# Side-chain replacements in a minibinder against a Methanobrevibacter C-GCAxxG-C-C protein

A helical proline, with its rigid, nonpolar ring, was the most distinctive residue of the site studied here. Around it lay phenylalanines, an alanine and several acidic side chains. The target was a C-GCAxxG-C-C family (seleno)protein from Methanobrevibacter, possibly one domain of it, and the binder was a 78-residue minibinder. All structures and binding outcomes described here were generated by a predictive model, and none was measured.

Target sequence: MGKIDSKQLTDKIQNYRDNGKSCSQSVLTGICTTVDCKLSEEELLSLGKGFSGGIGGTFDEGTCGALTGAIIALGLIYPNDPKMNVALSKQLLKFFQDEFTTLQCGKLTHNGEDKTICDPCCAFIGEKFAQLYNEL

Starting binder sequence: QPLRYMKKYYFSRIERALEAMAAHGPQSPERRSDYAYFKRAFENGKTSADDFSDAEFRELARRFEQNLSFLRRLFRRQ

Computed backbone of the complex, before any changes:
Amino acid sequence: MGKIDSKQLTDKIQNYRDNGKSCSQSVLTGICTTVDCKLSEEELLSLGKGFSGGIGGTFDEGTCGALTGAIIALGLIYPNDPKMNVALSKQLLKFFQDEFTTLQCGKLTHNGEDKTICDPCCAFIGEKFAQLYNEL
Amino acid sequence: QPLRYMKKYYFSRIERALEAMAAHGPQSPERRSDYAYFKRAFENGKTSADDFSDAEFRELARRFEQNLSFLRRLFRRQ
Repeated sequence: MGKIDSKQLTDKIQNYRDNGKSCSQSVLTGICTTVDCKLSEEELLSLGKGFSGGIGGTFDEGTCGALTGAIIALGLIYPNDPKMNVALSKQLLKFFQDEFTTLQCGKLTHNGEDKTICDPCCAFIGEKFAQLYNEL
Repeated sequence: QPLRYMKKYYFSRIERALEAMAAHGPQSPERRSDYAYFKRAFENGKTSADDFSDAEFRELARRFEQNLSFLRRLFRRQ
């Protein structure tokens, strides 16, 4: 149960982004290859893909993939601790809402026409995940 | 404030890109124009993301994203 380095995590997430992975794929896979999970990189990328463009590439009412990717990661990290899973999910949600106001991919990206907020959202979630994880 | 973290994020990335461009040198007329644009935006007393208006920063972020593949290769050479 070692501490994780926030900069190393956000850099790993960004590297996935720079290589064409969605927000959800990048956050999920970055977290779950930093905090060892039983799934392979290939399985993690597949698991996160449906939450691309919010949901299904729609860039609409679906929740930002940075947040959904982290929520999936919490399920993989804490599969036998539903209270911890829910509590950490609630804290990430609150951090995200306080910083970005909306969860909706469509509002954040102007229906996919301006995606400049996407990498910041991924980095923010990586940073907050590392903070919460290290405080345990 | 919805743009606060976005401005912090891109300020850091653009600042590092400017340092890399200064060391490597912009190579094409288009890249020299981008270098001058980013350099002017960061000149004279702008030392943090809070020194930019939201409109200025959205344009900086947009232009940075249009140049991402070039900037990504530049970072890798560092």

In the starting model, the binder's first helix lay across that proline, target Pro120, and contacted the site through Arg4, Tyr5, Met6, Tyr9, Tyr10 and Arg13. Its third helix reached target Thr116, Asp119 and Asp18. Each step applied one or more replacements to the baseline, meaning the best design up to that point, and was judged against it.

## 1. L68I

With L68I, the binder was predicted to hold the target about as tightly as before. Leu68, in the third helix, had only grazed target Asp18, and isoleucine made no lasting contact. Binder Arg72 gained a salt bridge to Asp18, without evident benefit. An exchange of similar hydrophobic residues at the rim apparently mattered little, and the starting design remained the baseline.

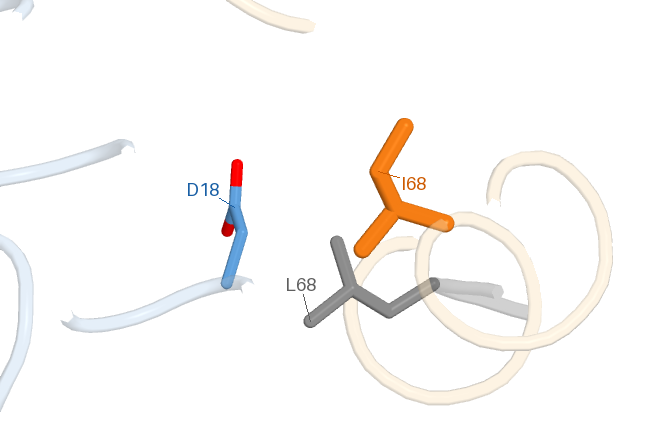
L68I beside target Asp18, with the old side chain in gray, the new one in orange and the target residue in blue. The close-ups each come from a single predicted structure, whose polar contacts are dashed; some don't hold up in repeat predictions, and the text doesn't count them.

## 2. F52L

Following F52L, the modelled complex was about equally stable. Neither residue at this loop position engaged the target steadily, which probably explained the tolerance. Some contacts shifted elsewhere: binder Tyr9 gained a hydrogen bond to target Asp119, for example, while binder Ala61 left target Thr116. The replacement was not kept.

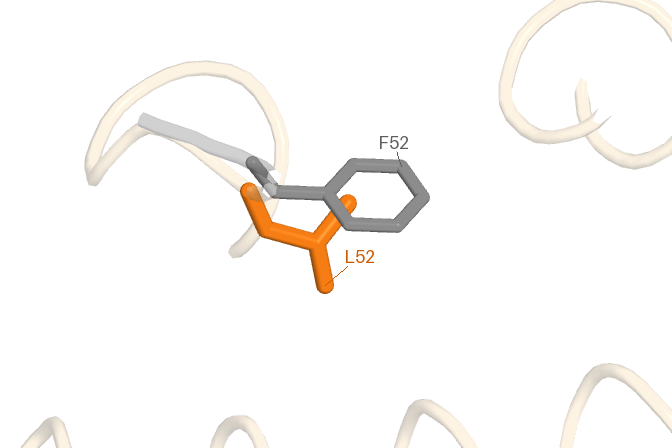
F52L, with the old binder laid onto the new pose and no target residue close enough to be drawn.

## 3. R62K

Adding R62K made little difference to predicted binding. Arg62, in the third helix, had brushed target Thr116, and lysine brushed both Thr116 and Asp114. The positive charge was preserved and the contact remained marginal. A new salt bridge between binder Arg13 and target Asp119 brought no net advantage, so the baseline stood.

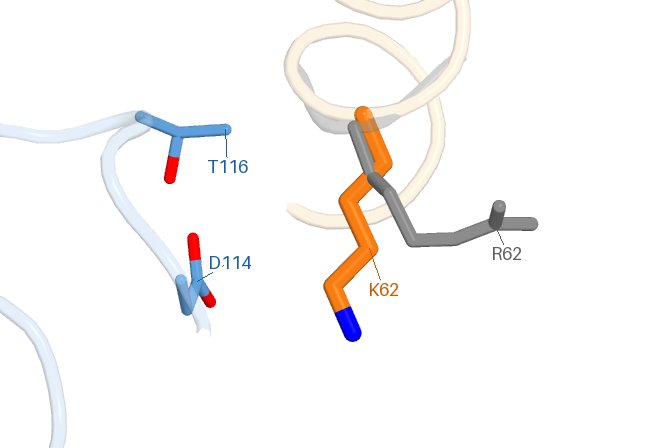
R62K with target Asp114 and Thr116.

## 4. Y5H

With Y5H included, the binder was expected to fall far short of the baseline. Tyr5, in the first helix, had packed against target Glu99, Phe100, Pro120, Ala123 and Phe124. It had also hydrogen-bonded to Glu127 and, through its own backbone, to Glu99. The variant could not be placed reliably on the target, so the explanation rested on the original contacts. Histidine's smaller, more polar ring probably could not cover this largely hydrophobic patch or reach as far as the tyrosine hydroxyl. Tyr5 was retained.

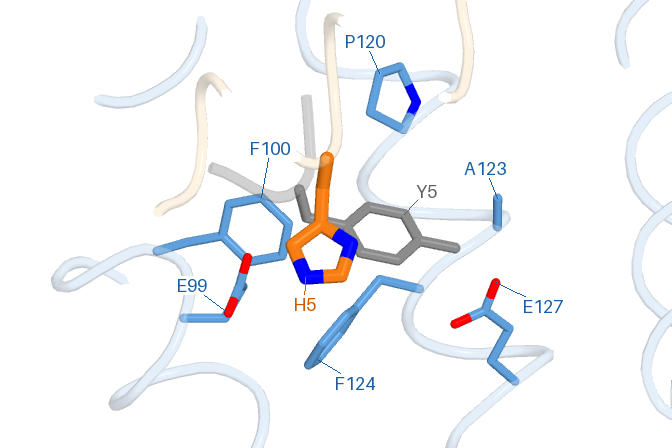
Y5H with target Glu99, Phe100, Pro120, Ala123, Phe124 and Glu127.

## 5. R4E

The binder bearing R4E underperformed the baseline in the prediction. Arg4, in the first helix, had formed a salt bridge with target Glu99, whereas the glutamate variant found no convincing binding position. Reversing the charge would both remove that attraction and put a carboxylate near an acidic surface, and either effect could have contributed. The replacement was discarded.

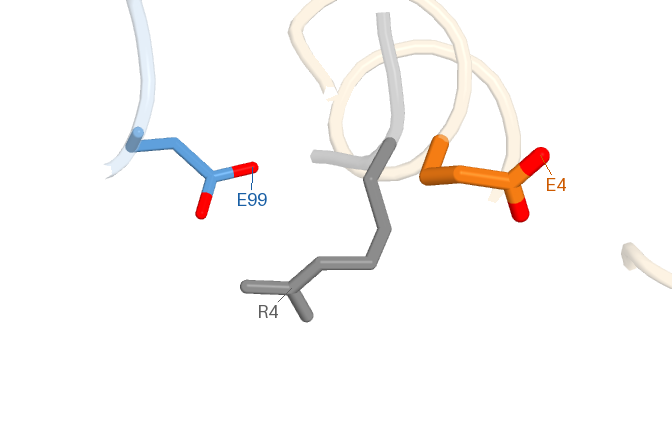
R4E with target Glu99.

## 6. M6W

According to the structural model, M6W decreased binding to the target. Met6, in the first helix, had rested against target Thr116, Ile117 and Pro120, and with tryptophan the arrangement of the complex became uncertain. Methionine is slender and flexible, so a plausible reading was that the broad, rigid indole did not fit the same space. Methionine stayed.

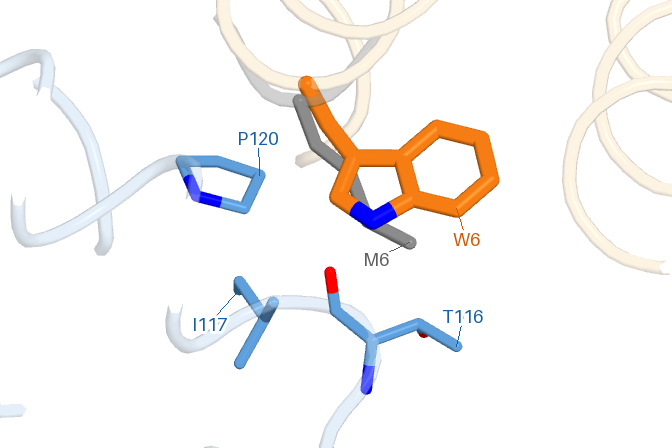
M6W with target Thr116, Ile117 and Pro120.

## 7. Y10Q

Y10Q left the binder with a much weaker predicted hold on the target. Tyr10, in the first helix, had packed on target Thr116 and Pro120 and hydrogen-bonded to the backbone of Thr116. No dependable model of the variant complex emerged. Glutamine can form hydrogen bonds, but it is shorter and lacks the aromatic face that packs well against proline, which probably accounted for the loss. The baseline was unchanged.

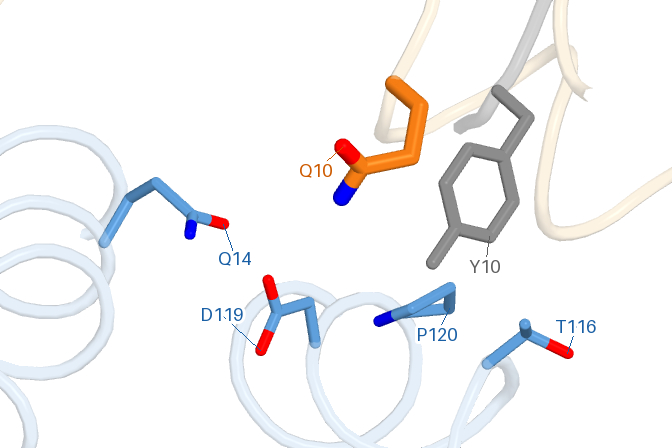
Y10Q with target Gln14, Thr116, Asp119 and Pro120.

## 8. R73D

After R73D, the computed stability of the complex was essentially the same. Position 73, in the third helix, had no persistent contact with the target as either arginine or aspartate. In contrast to position 4, it tolerated a charge reversal, presumably because it had no partner across the interface. The replacement was not carried forward.

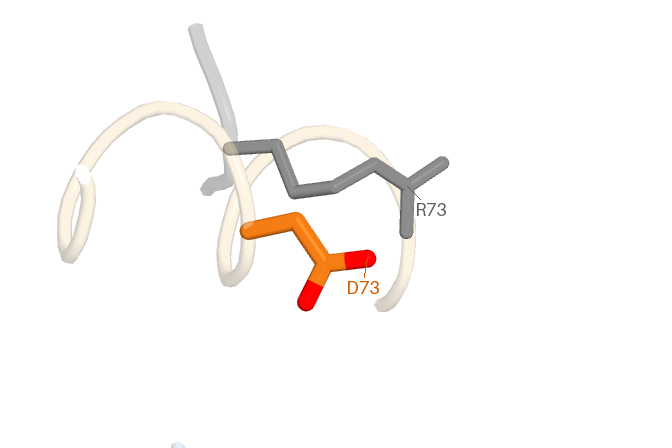
R73D, with no target residue near enough to be drawn.

## 9. Q1S

Introducing Q1S had no appreciable effect on predicted binding. Gln1, in the loop at the binder's amino terminus, had made only glancing contact with target Glu99, and the shorter serine made none consistently. So slight a contact appeared dispensable, and the starting design remained the baseline.

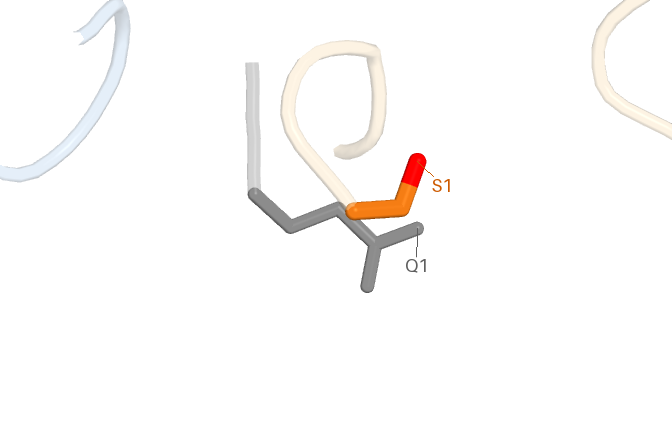
Q1S, with no target residue close enough to be shown.

## 10. Y5K

With Y5K in place, the binder was predicted to trail the baseline by a wide margin. The model gave no trustworthy placement for the variant. Lysine might in principle have paired with target Glu99 or Glu127, but its narrow chain was a poor substitute for a ring against Phe100, Pro120 and Phe124. Together with Y5H, this suggested that the patch needed a broad, mostly nonpolar side chain. Tyr5 was again retained.

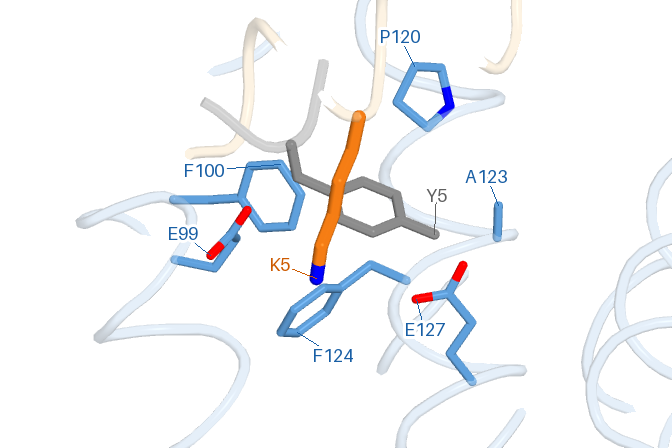
Y5K with target Glu99, Phe100, Pro120, Ala123, Phe124 and Glu127.

## 11. Y9H

The binder carrying Y9H was computed to bind less well than the baseline. Tyr9, a turn along the helix from Tyr5, had packed on target Asp119, Pro120 and Ala123 while hydrogen-bonding to Gln14. The variant's position on the target was poorly defined. Histidine probably offered less packing surface and too little reach toward Gln14, and it was not adopted.

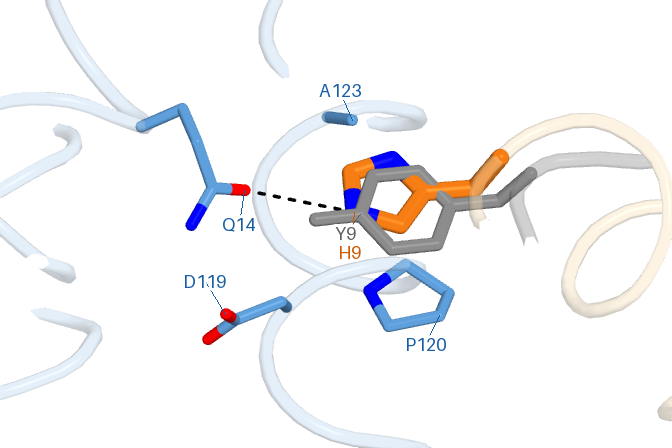
Y9H with target Gln14, Asp119, Pro120 and Ala123.

## 12. A61R

In the structural model, A61R greatly increased binding to the target. Ala61, in the third helix, had packed against Thr116 in a target loop. Arginine hydrogen-bonded to that threonine instead, and the binder shifted on the target. Binder Tyr5 gained hydrogen bonds to the backbone of Ala123 and Phe124, while giving up its packing on Phe100 and its bond to Glu127. Binder Arg72 formed a salt bridge with Asp18, and Arg4 lost its bridge to Glu99.

A long, positive side chain plausibly suited this acidic site, although the gain may have owed as much to the repositioning as to the new hydrogen bond. The A61R design became the baseline.

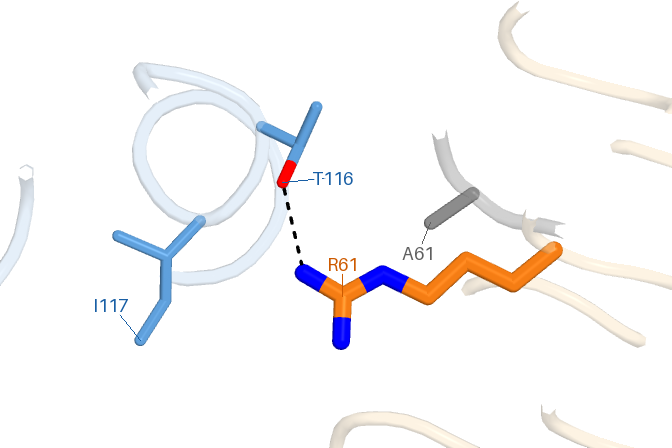
A61R with target Thr116 and Ile117.

## 13. Q1S/K8R

Q1S/K8R gave the binder a tighter predicted hold on the target. Ser1 again lacked the faint contact of Gln1 with target Glu99. In the first helix, Lys8 of the new baseline had formed a salt bridge with target Glu127, and arginine preserved it. Binder Tyr5 recovered its packing on Phe100 and bonded to the backbone of Pro120, while losing its contacts with Ala123. Binder Arg72 came close to the like-charged target Arg17.

Arginine's guanidinium group can pair well with a carboxylate, and Q1S alone had been neutral, so K8R was a plausible contributor. However, that test had used the earlier baseline, and K8R was never tried alone, so the credit could not be divided. Both replacements were carried forward.

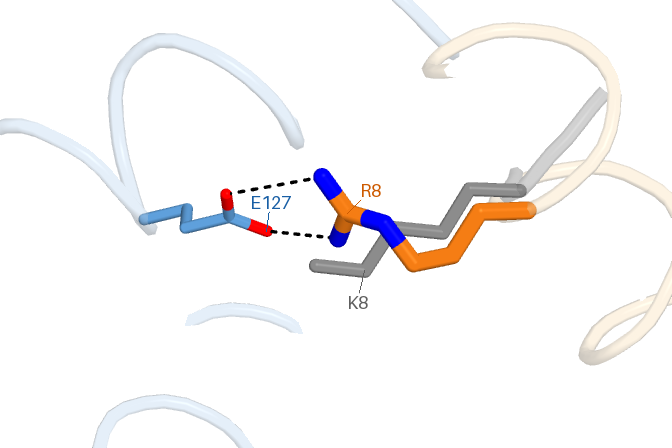
K8R with target Glu127.

## 14. R76A

Following R76A, the complex was predicted to be about as stable as the baseline. Arg76, near the end of the third helix, had hydrogen-bonded to the backbone of target Asp18 and packed on Asn19. Alanine retained only a light touch on Asn19. These peripheral contacts apparently contributed little, and the baseline kept its arginine.

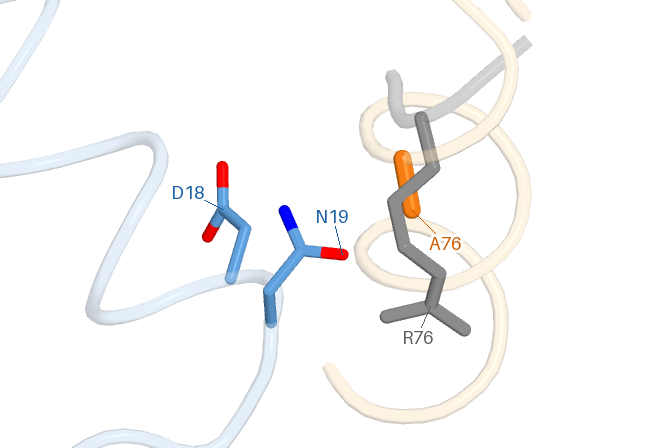
R76A with target Asp18 and Asn19.

## 15. E65N

Adding E65N was expected to make binding tighter. Glutamate and asparagine at this third-helix position both packed on target Thr116, so the contacts alone did not explain the gain. In the starting model, however, Glu65 had lain near target Asp119, and removing a negative charge from this neighbourhood may have eased repulsion. E65N joined the baseline.

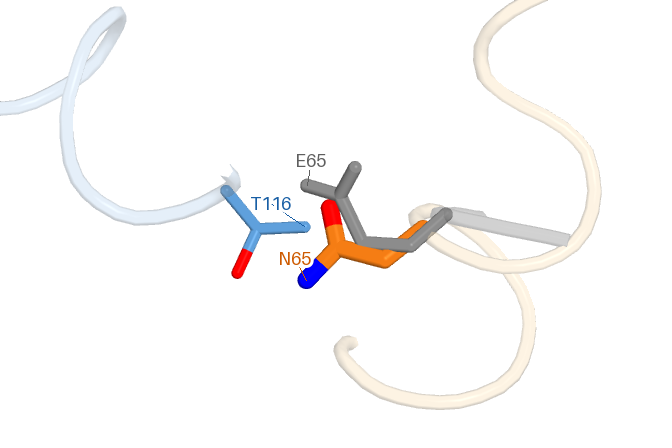
E65N with target Thr116.

## 16. Y9F/R61V

With Y9F/R61V included, the binder was predicted to perform far below the baseline. Phe9 kept the packing on target Asp119, Pro120 and Ala123 but, lacking a hydroxyl, lost the hydrogen bond to Gln14. Val61 packed on target Thr116, whereas Arg61 had by this stage no stable target contact. Binder Arg13 lost a salt bridge to Asp18, Asn65 left Thr116, and Tyr5 returned toward its starting contacts.

The missing hydroxyl, the missing positive charge or both could have been responsible, since neither replacement was tested alone. Both were discarded.

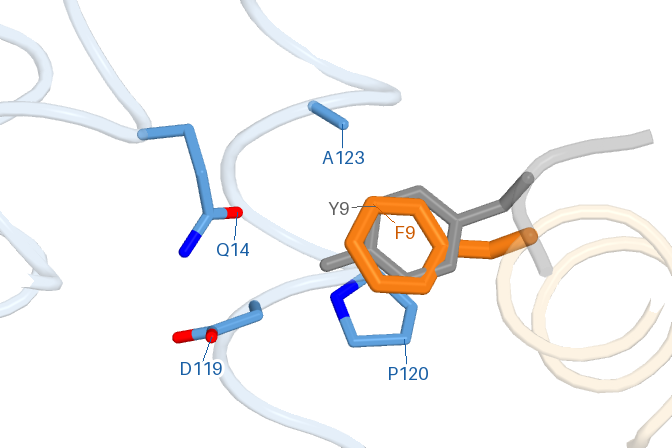
Y9F with target Gln14, Asp119, Pro120 and Ala123.

## The resulting design

The best design carried Q1S/K8R/A61R/E65N. It was predicted to bind far better than the starting design, and its interface was modelled with confidence.

Final binder sequence: SPLRYMKRYYFSRIERALEAMAAHGPQSPERRSDYAYFKRAFENGKTSADDFSDAEFRELRRRFNQNLSFLRRLFRRQ

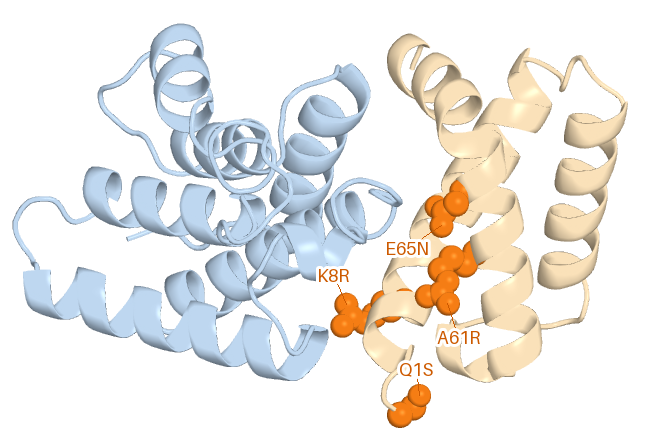
The whole final complex, with the target in pale blue, the binder in pale orange and the side chains that differ from the start as orange spheres.

## What the predictions favored at this site

The predictions favored a core of first-helix side chains gathered around target Pro120. Tyrosine was preferred at binder position 5, against Phe100 and Phe124, at position 9, where it also bonded to Gln14, and at position 10. The flexible methionine at position 6 completed this core.

Around it, positive or neutral side chains suited the acidic surface. These included Arg8 opposite target Glu127, Arg13 and Arg72 opposite Asp18, and Asn65 against Thr116, although positions 13 and 72 were never varied. Arg61 brought the largest predicted gain even though its direct contact did not persist. Positions 1, 52, 62, 68, 73 and 76 tolerated the replacements tried.

The predictions argued against smaller or more polar substitutes for the core tyrosines, a bulky ring at position 6, acidic side chains at positions 4 and 65, and the combined loss of the Tyr9 hydroxyl and Arg61.